Shaping a nanobody against OLC1v1023494C1

The surface this nanobody covers is made of one face of a helix, the loop that follows it, a short stretch of strand and two further loop segments. It offers exposed hydrophobic side chains and accessible backbone, with lysines on the helix and acidic residues beyond it. It belongs to OLC1v1023494C1, a protein from Oldenlandia corymbosa var. corymbosa.

Target sequence: MRQKVVIKVVSMSDHKTRKKALKTVVSCFGVDSIALQGESKDKIEVIGEGMDAVTITKSLRKNVGHAEIVNLGPVD

Starting nanobody (VHH): QVQLQESGGGLVQAGGSLRLSCAASGNIDSIVNMGWYRQAPGKEREFVAGINPVGTKYADSVKGRFTISRDNAKNTVYLQMNSLKPEDTAVYYCAAASVEDYRAYWGQGTQVTVSS

Backbone model:
């Protein structure tokens, strides 16, 4: 039910890119919260219910740039 | 900050209908999508339906029975629930995602009880 998706996105050190990526993800269905992760904060952790990880990733690729799912599974 | 107020819950016989409403106030320009979730006693909260500028999405268990819609002028989202079943019994929560805070805001919930 409640799921976690972690997506690695290019150029997240750039503030404009980061903001665009976060806006892109939060606009997808089912998103509860978002956090940045990883040593370079280049991974977006998305928590929610009923999310379509493929659609989220495609939206990031369209609006931002290279993006790939690095983790997907239940929360907890 | 966004506030959400649900209404329209209640007790209904199986096969009946209810229409839930969720009115948004506060920083409504920051809202990019809205949706409905439900939580039955002893179960985890689950997604029911969502709406954004591109379209709508439904959980498989409600497809064909529930319809989500939005009135942009009133900043209100509706959930029309038809052909209700006892298993639809739950507290229904409205949620709205904010691009300012990158998180969802939640209403207090409205109880829907479907008797057999």
């Amino acid at each position: 039910m409640r799921q976690k998706v972690v997506i690695k996105v290019v150029s997240m050190s750039d503030h404009k890119t980061r903001k665009k990526a976060l806006k892109t993800v939060v606009s997808c269905f089912g998103v509860d919260s978002i956090a940045l992760q990883g040593e370079s904060k280049d991974k977006i952790e998305v928590i929610g219910e009923g999310m379509d990880a493929v659609t989220i990733t495609k939206s990031l690729r369209k609006n931002v740039g290279h993006a790939e799912i690095v983790n997907l599974g239940p929360v907890d | 900050q966004v506030q959400l107020q649900e209404s329209g819950g209640g007790l209904v016989q199986a096969g009946g209908s209810l229409r839930l409403s969720c009115a948004a106030s506060g920083n409504i320009d920051s809202i990019v999508n809205m949706g409905w979730y439900r939580q039955a006693p002893g179960k985890e909260r689950e997604f029911v339906a969502g709406i954004n500028p591109v379209g709508t999405k439904y959980a498989d268990s409600v497809k064909g029975r529930f319809t989500i819609s939005r009135d942009n002028a009133k900043n209100t989202v509706y959930l029309q629930m038809n052909s209700l079943k006892p298993e639809d019994t739950a507290v229904y929560y409205c949620a709205a995602a904010s691009v300012e805070d990158y998180r969802a805001y939640w209403g207090q919930g409205t109880q829907v009880t479907v008797s057999s």

Residues are numbered sequentially along each chain, not by an antibody scheme. All structures and binding effects described here are predicted by computation, and none is measured in a laboratory.

In the starting model, CDR1 meets the end of the target helix around S27, CDR2 lies against the target's F29, and CDR3 covers its L22, K23, V26 and D32. The binder's framework residue R45 forms salt bridges with the target's D32 and E49. Each round makes one substitution in the template, meaning the best design so far.

1. K57D, in CDR2, is predicted to render the binder less potent at binding the target. The lysine rests against the target's F29 and hydrogen-bonds to the backbone of the target's G50, whereas the aspartate variant cannot be placed reliably on the target. Aspartate has neither the long hydrocarbon stem nor the donor group of lysine, so it probably can do neither job. K57 stays.

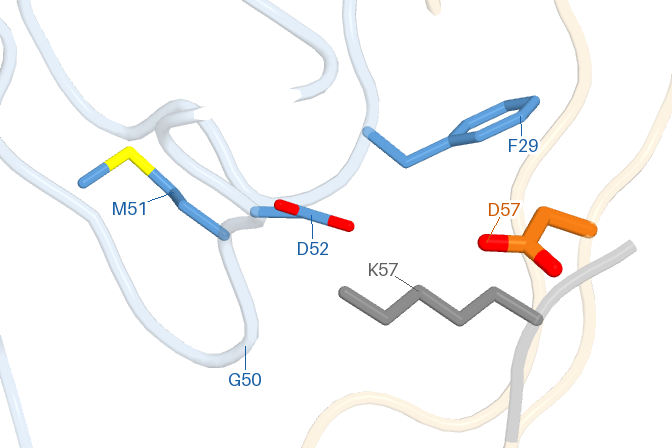
K57D beside target residues F29, G50, M51 and D52, with the old side chain in gray, the new one in orange and the target's residues in blue. In every panel, a dashed line is a polar contact in that particular model; the text counts only contacts that most of the models share.

2. The P53A mutant, also changed in CDR2, looks like an improvement in the prediction. Neither proline nor alanine keeps a lasting contact with the target. Elsewhere, the binder's N33 gives up a hydrogen bond to the backbone of the target's C28 and settles against F29. Removing the proline ring may let the loop sit more comfortably, though that is an inference. The A53 design becomes the template.

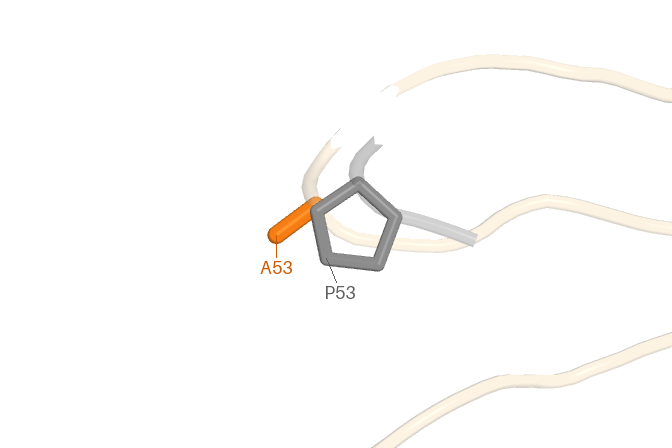
P53A, with no target residue near enough to be drawn.

3. Computationally, the binder carrying G55L in CDR2 binds comparably to the template. Glycine only grazes the target's F29, while leucine lies properly against the ring. Meanwhile the salt bridge from the binder's R45 to the target's D32 disappears, and the gain and loss may cancel. The template is unchanged.

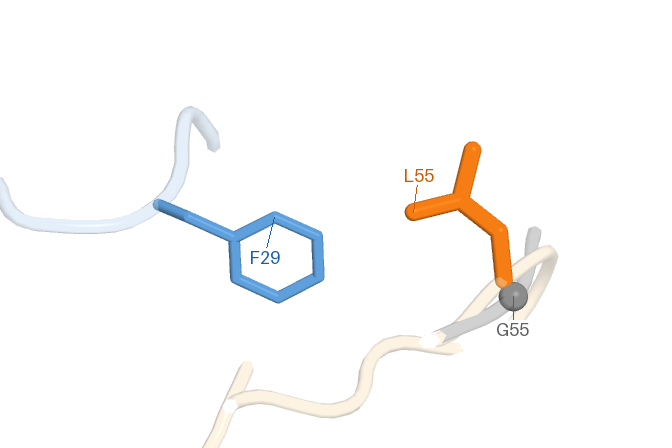
G55L beside the target's F29.

4. G55S renders the binder more potent in its predicted binding. Serine, like glycine, makes only glancing contact with the target's F29, and the binder's V99 loses its contact with the target's K23. These contacts do not explain the gain, though serine might help by limiting the flexibility of the loop. S55 joins A53 in the template.

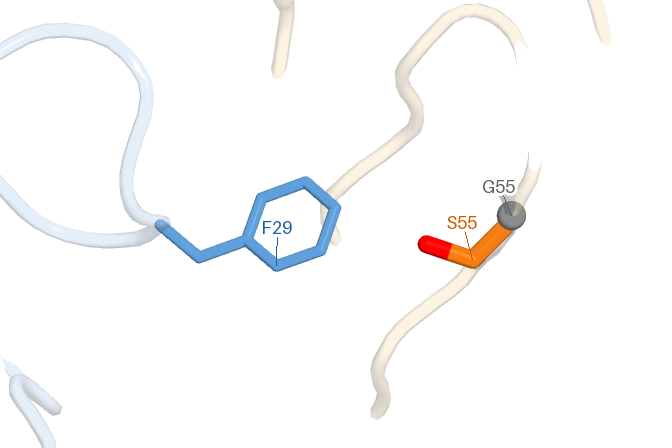
G55S beside the target's F29.

5. Honestly, the N52S mutant looks like a step backward in the model. This CDR2 residue leans on the target's F29 as either asparagine or serine, and the binder's V99 even recovers its contact with the target's K23. The smaller side chain may cover the ring less well, but the contacts give no clear cause. N52 is kept.

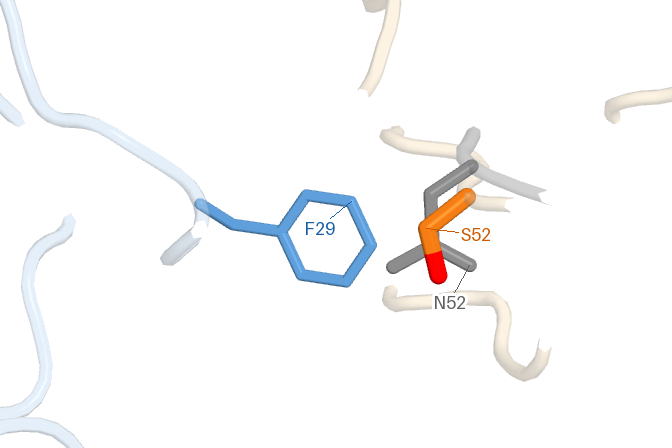
N52S next to the target's F29.

6. Computationally, the binder carrying N33H in CDR1 binds very unfavorably compared with the template. Asparagine hydrogen-bonds to the backbone of the target's S27 while nestling against F29. With histidine, no dependable bound arrangement emerges. Histidine can also form hydrogen bonds, but its larger, rigid ring probably does not fit where the target helix turns into a loop. The template retains N33.

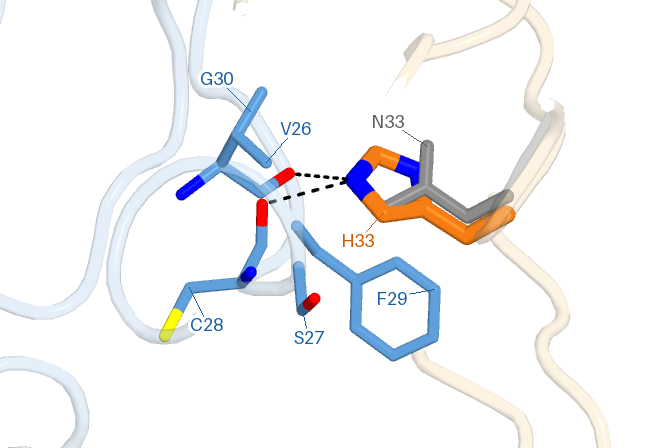
N33H with target residues V26, S27, C28, F29 and G30.

7. G50N, in the binder's CDR2, is predicted to make binding far weaker. The glycine just brushes the target's F29, and the asparagine variant finds no convincing position on the target. A residue with little contact can still matter: glycine may leave room that neighboring side chains need around F29. The glycine stays.

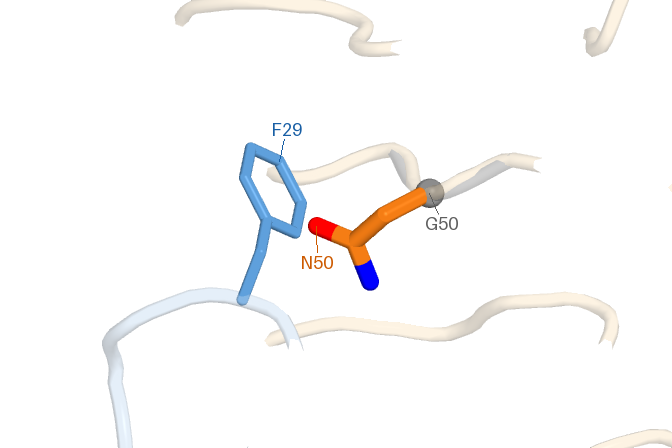
The binder's G50N near the target's F29, with the variant laid onto the template's pose.

8. The S98R mutant, changed in CDR3, looks like a large step backward in the prediction. Serine has only marginal contact with the target's V26, yet with arginine the model cannot settle on a complex. The bulky side chain might disturb the loop, or its charge might be unwelcome near the lysines of the target helix. S98 remains.

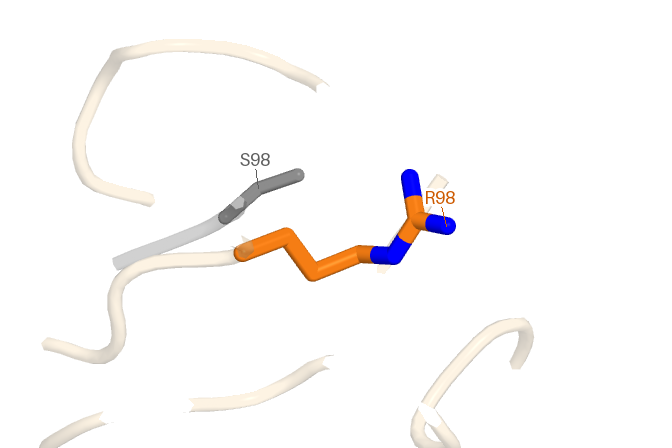
S98R, with no target residue close enough to show.

9. Computationally, the binder carrying S98Y binds unfavorably compared with the template. Tyrosine still only skims the target's V26, but other contacts shift. The binder's V32 and V99 come against the target's V26 and K23 respectively, and its N33 bonds to the backbone of the target's C28. In the framework, R45 and W106 both lose the target's D32, although R45 also escapes the like charge of the target's R2. The losses at D32 may outweigh the gains, and serine is kept.

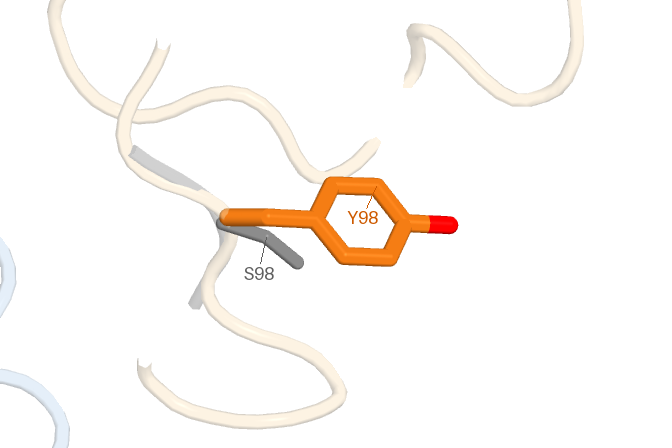
S98Y, with no target residue within drawing distance.

10. A97P, in CDR3, renders the binder far less potent in the prediction. Proline presses on the target's V26, which alanine hardly reaches, and the binder's N33 and N52 gain hydrogen bonds to the target backbone from V26 to C28. However, the binder's N33 leaves the target's F29, its Y102 leaves K23, and its E44 loses a hydrogen bond to the backbone of R2. Proline's constrained backbone plausibly shifts how the whole binder sits. The template is unchanged.

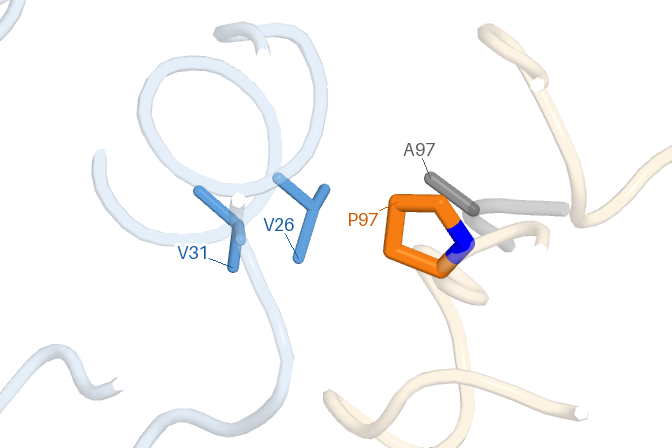
A97P with target residues V26 and V31.

11. Honestly, the A97N mutant looks like an improvement in the model. Where alanine scarcely meets the target's V26, asparagine lies against it and hydrogen-bonds to the backbone of both V26 and V31. The binder's V99 moves its contact from the target's V26 to K23. Since proline also reaches V26 without benefit, the likely advantage is an amide that pairs with exposed backbone at the end of the helix. N97 enters the template alongside A53 and S55.

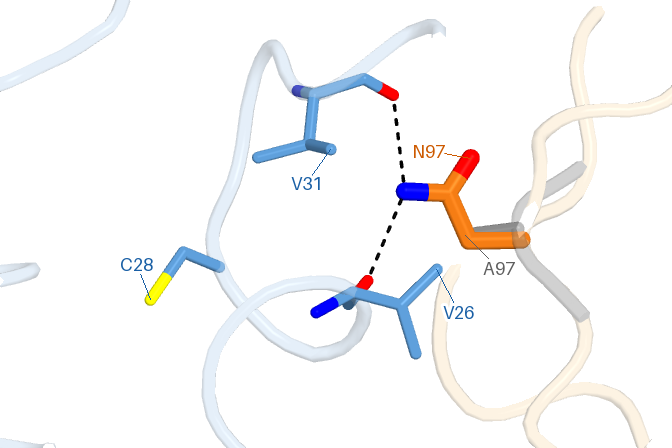
A97N with target residues V26, C28 and V31.

12. Computationally, the binder carrying Y102I in CDR3 binds much less favorably than the template. Tyrosine lies across the target's L22 and K23. Isoleucine instead sits against the target's I34 and forms a main-chain hydrogen bond with it, while the binder's N97 loses its bond to the backbone of the target's V26. The new hold on the strand seems a poor trade for the hold on the helix. Y102 stays.

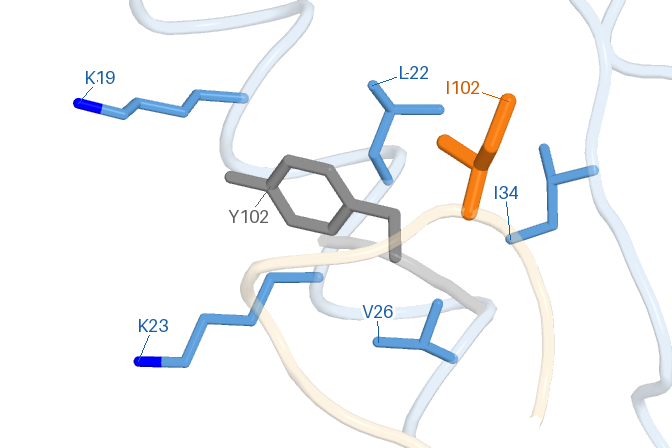
Y102I among target residues K19, L22, K23, V26 and I34.

13. R103G, in CDR3, is predicted to render the binder far less potent. Both arginine and glycine have only faint contact with the target's V26 and D32, and the binder's Y102 gains a contact with V26, so the contacts leave the drop unexplained. Glycine may loosen the loop between Y102 and A104, both of which engage the target. R103 is retained.

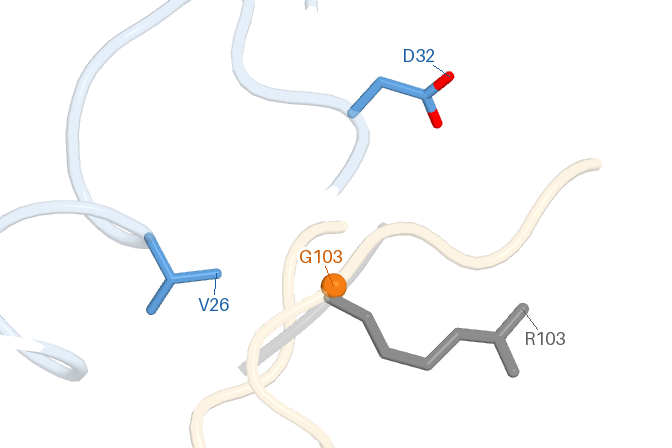
R103G near target residues V26 and D32.

14. The S98D mutant looks like a major step backward in the calculation. Aspartate, like serine, is at the very edge of contact with the target's V26. The binder's V99 gains contact with V26 and its E100 forms a salt bridge with the target's K23, neither of which accounts for a loss. With positive, aromatic and negative replacements all faring worse, a small neutral residue may be needed to shape CDR3. The template keeps S98.

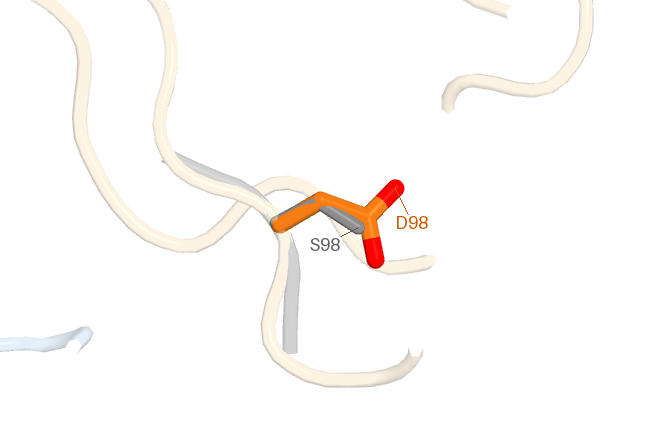
S98D, with no target residue near enough to appear.

15. Computationally, the binder carrying S55T binds about as well as the template. Threonine's extra methyl group accompanies a fuller contact with the target's F29 than serine makes. As with leucine, covering more of the ring from this position brings no clear predicted benefit. S55 stays.

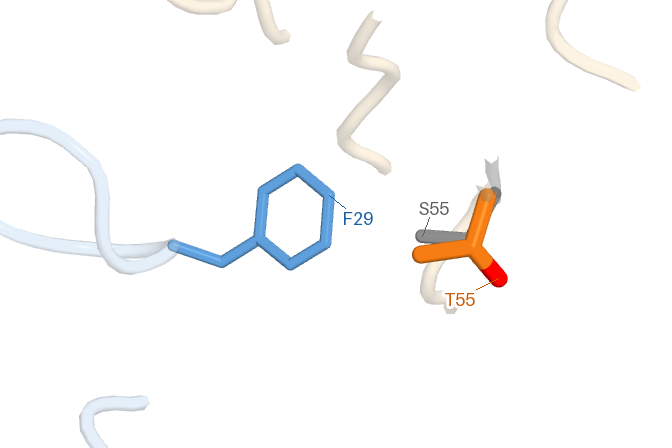
S55T beside the target's F29.

16. Y102W renders the binder far less potent in its modelled binding. Tryptophan keeps tyrosine's contacts with the target's L22 and K23 and extends to K19 and V26, while the binder's V99 loses K23. The larger ring may crowd its neighbor or strain the loop, and touching more of the helix need not mean fitting it better. Tyrosine is kept.

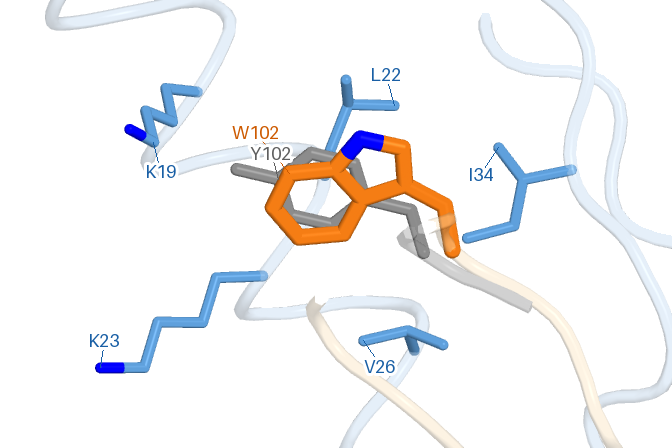
Y102W among target residues K19, L22, K23, V26 and I34.

17. Honestly, the binder's G50V mutant looks like a large step backward in the prediction. Glycine's light touch on the target's F29 gives way to a complex that cannot be modelled with any certainty. Hydrophobic valine fares like polar asparagine, which suggests a limit of space or backbone shape rather than of polarity. The template is unchanged.

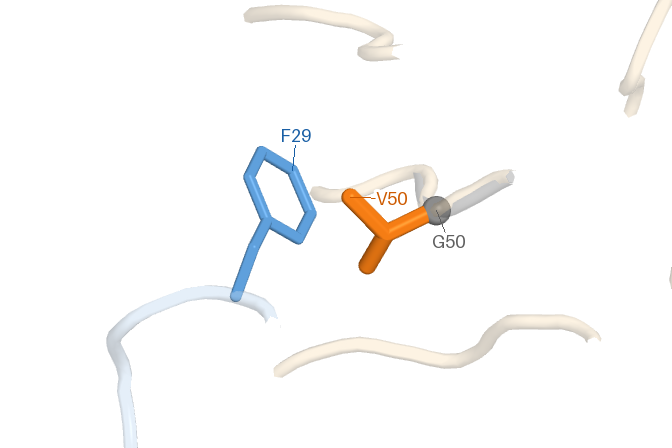
The binder's G50V near the target's F29, with the variant superimposed on the template's pose.

The best design overall is the one from round 11, carrying P53A, G55S and A97N. It is predicted to bind far better than the starting nanobody, and its interface is modelled with confidence.

Final sequence: QVQLQESGGGLVQAGGSLRLSCAASGNIDSIVNMGWYRQAPGKEREFVAGINAVSTKYADSVKGRFTISRDNAKNTVYLQMNSLKPEDTAVYYCAANSVEDYRAYWGQGTQVTVSS

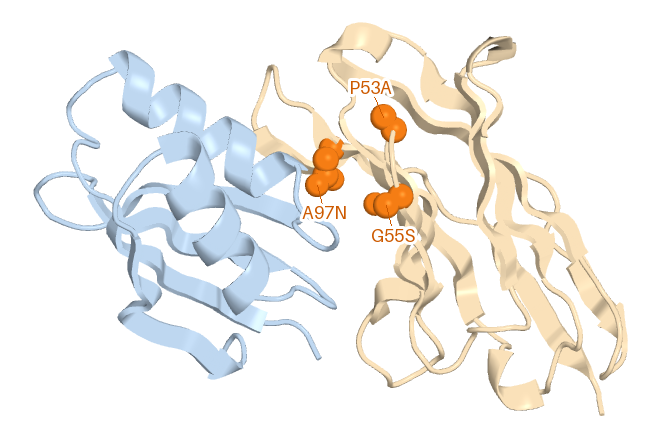
The whole final complex, with the target in pale blue, the binder in pale orange and the side chains changed by P53A, G55S and A97N as orange spheres.

What does this target want from a binder? At the end of its helix, the predictions favor compact amides that reach exposed backbone: binder N97 for the target's V26 and V31, and binder N33 for S27. Along the helix, they favor tyrosine at binder position 102 over isoleucine or tryptophan, covering the target's L22 and K23 with the binder's V99 alongside.

The target's F29 is held by the binder's N33, N52 and K57, with the long lysine also bonding to the target backbone at G50. On the acidic side, the binder's R45, A104 and W106 engage the target's D32, and its Y37, R45 and F47 meet E49, although no round tests these positions.

Away from the main contacts, the predictions favor small residues in the binder: glycine at 50, alanine at 53, serine or threonine at 55 and serine at 98. They disfavor added bulk at 33, 50 and 98, serine at 52, aspartate at 57, proline at 97 and glycine at 103. Extra contact alone is a poor guide here, and the preferred side chains appear to be those that suit the local chemistry while letting the loops keep their fit.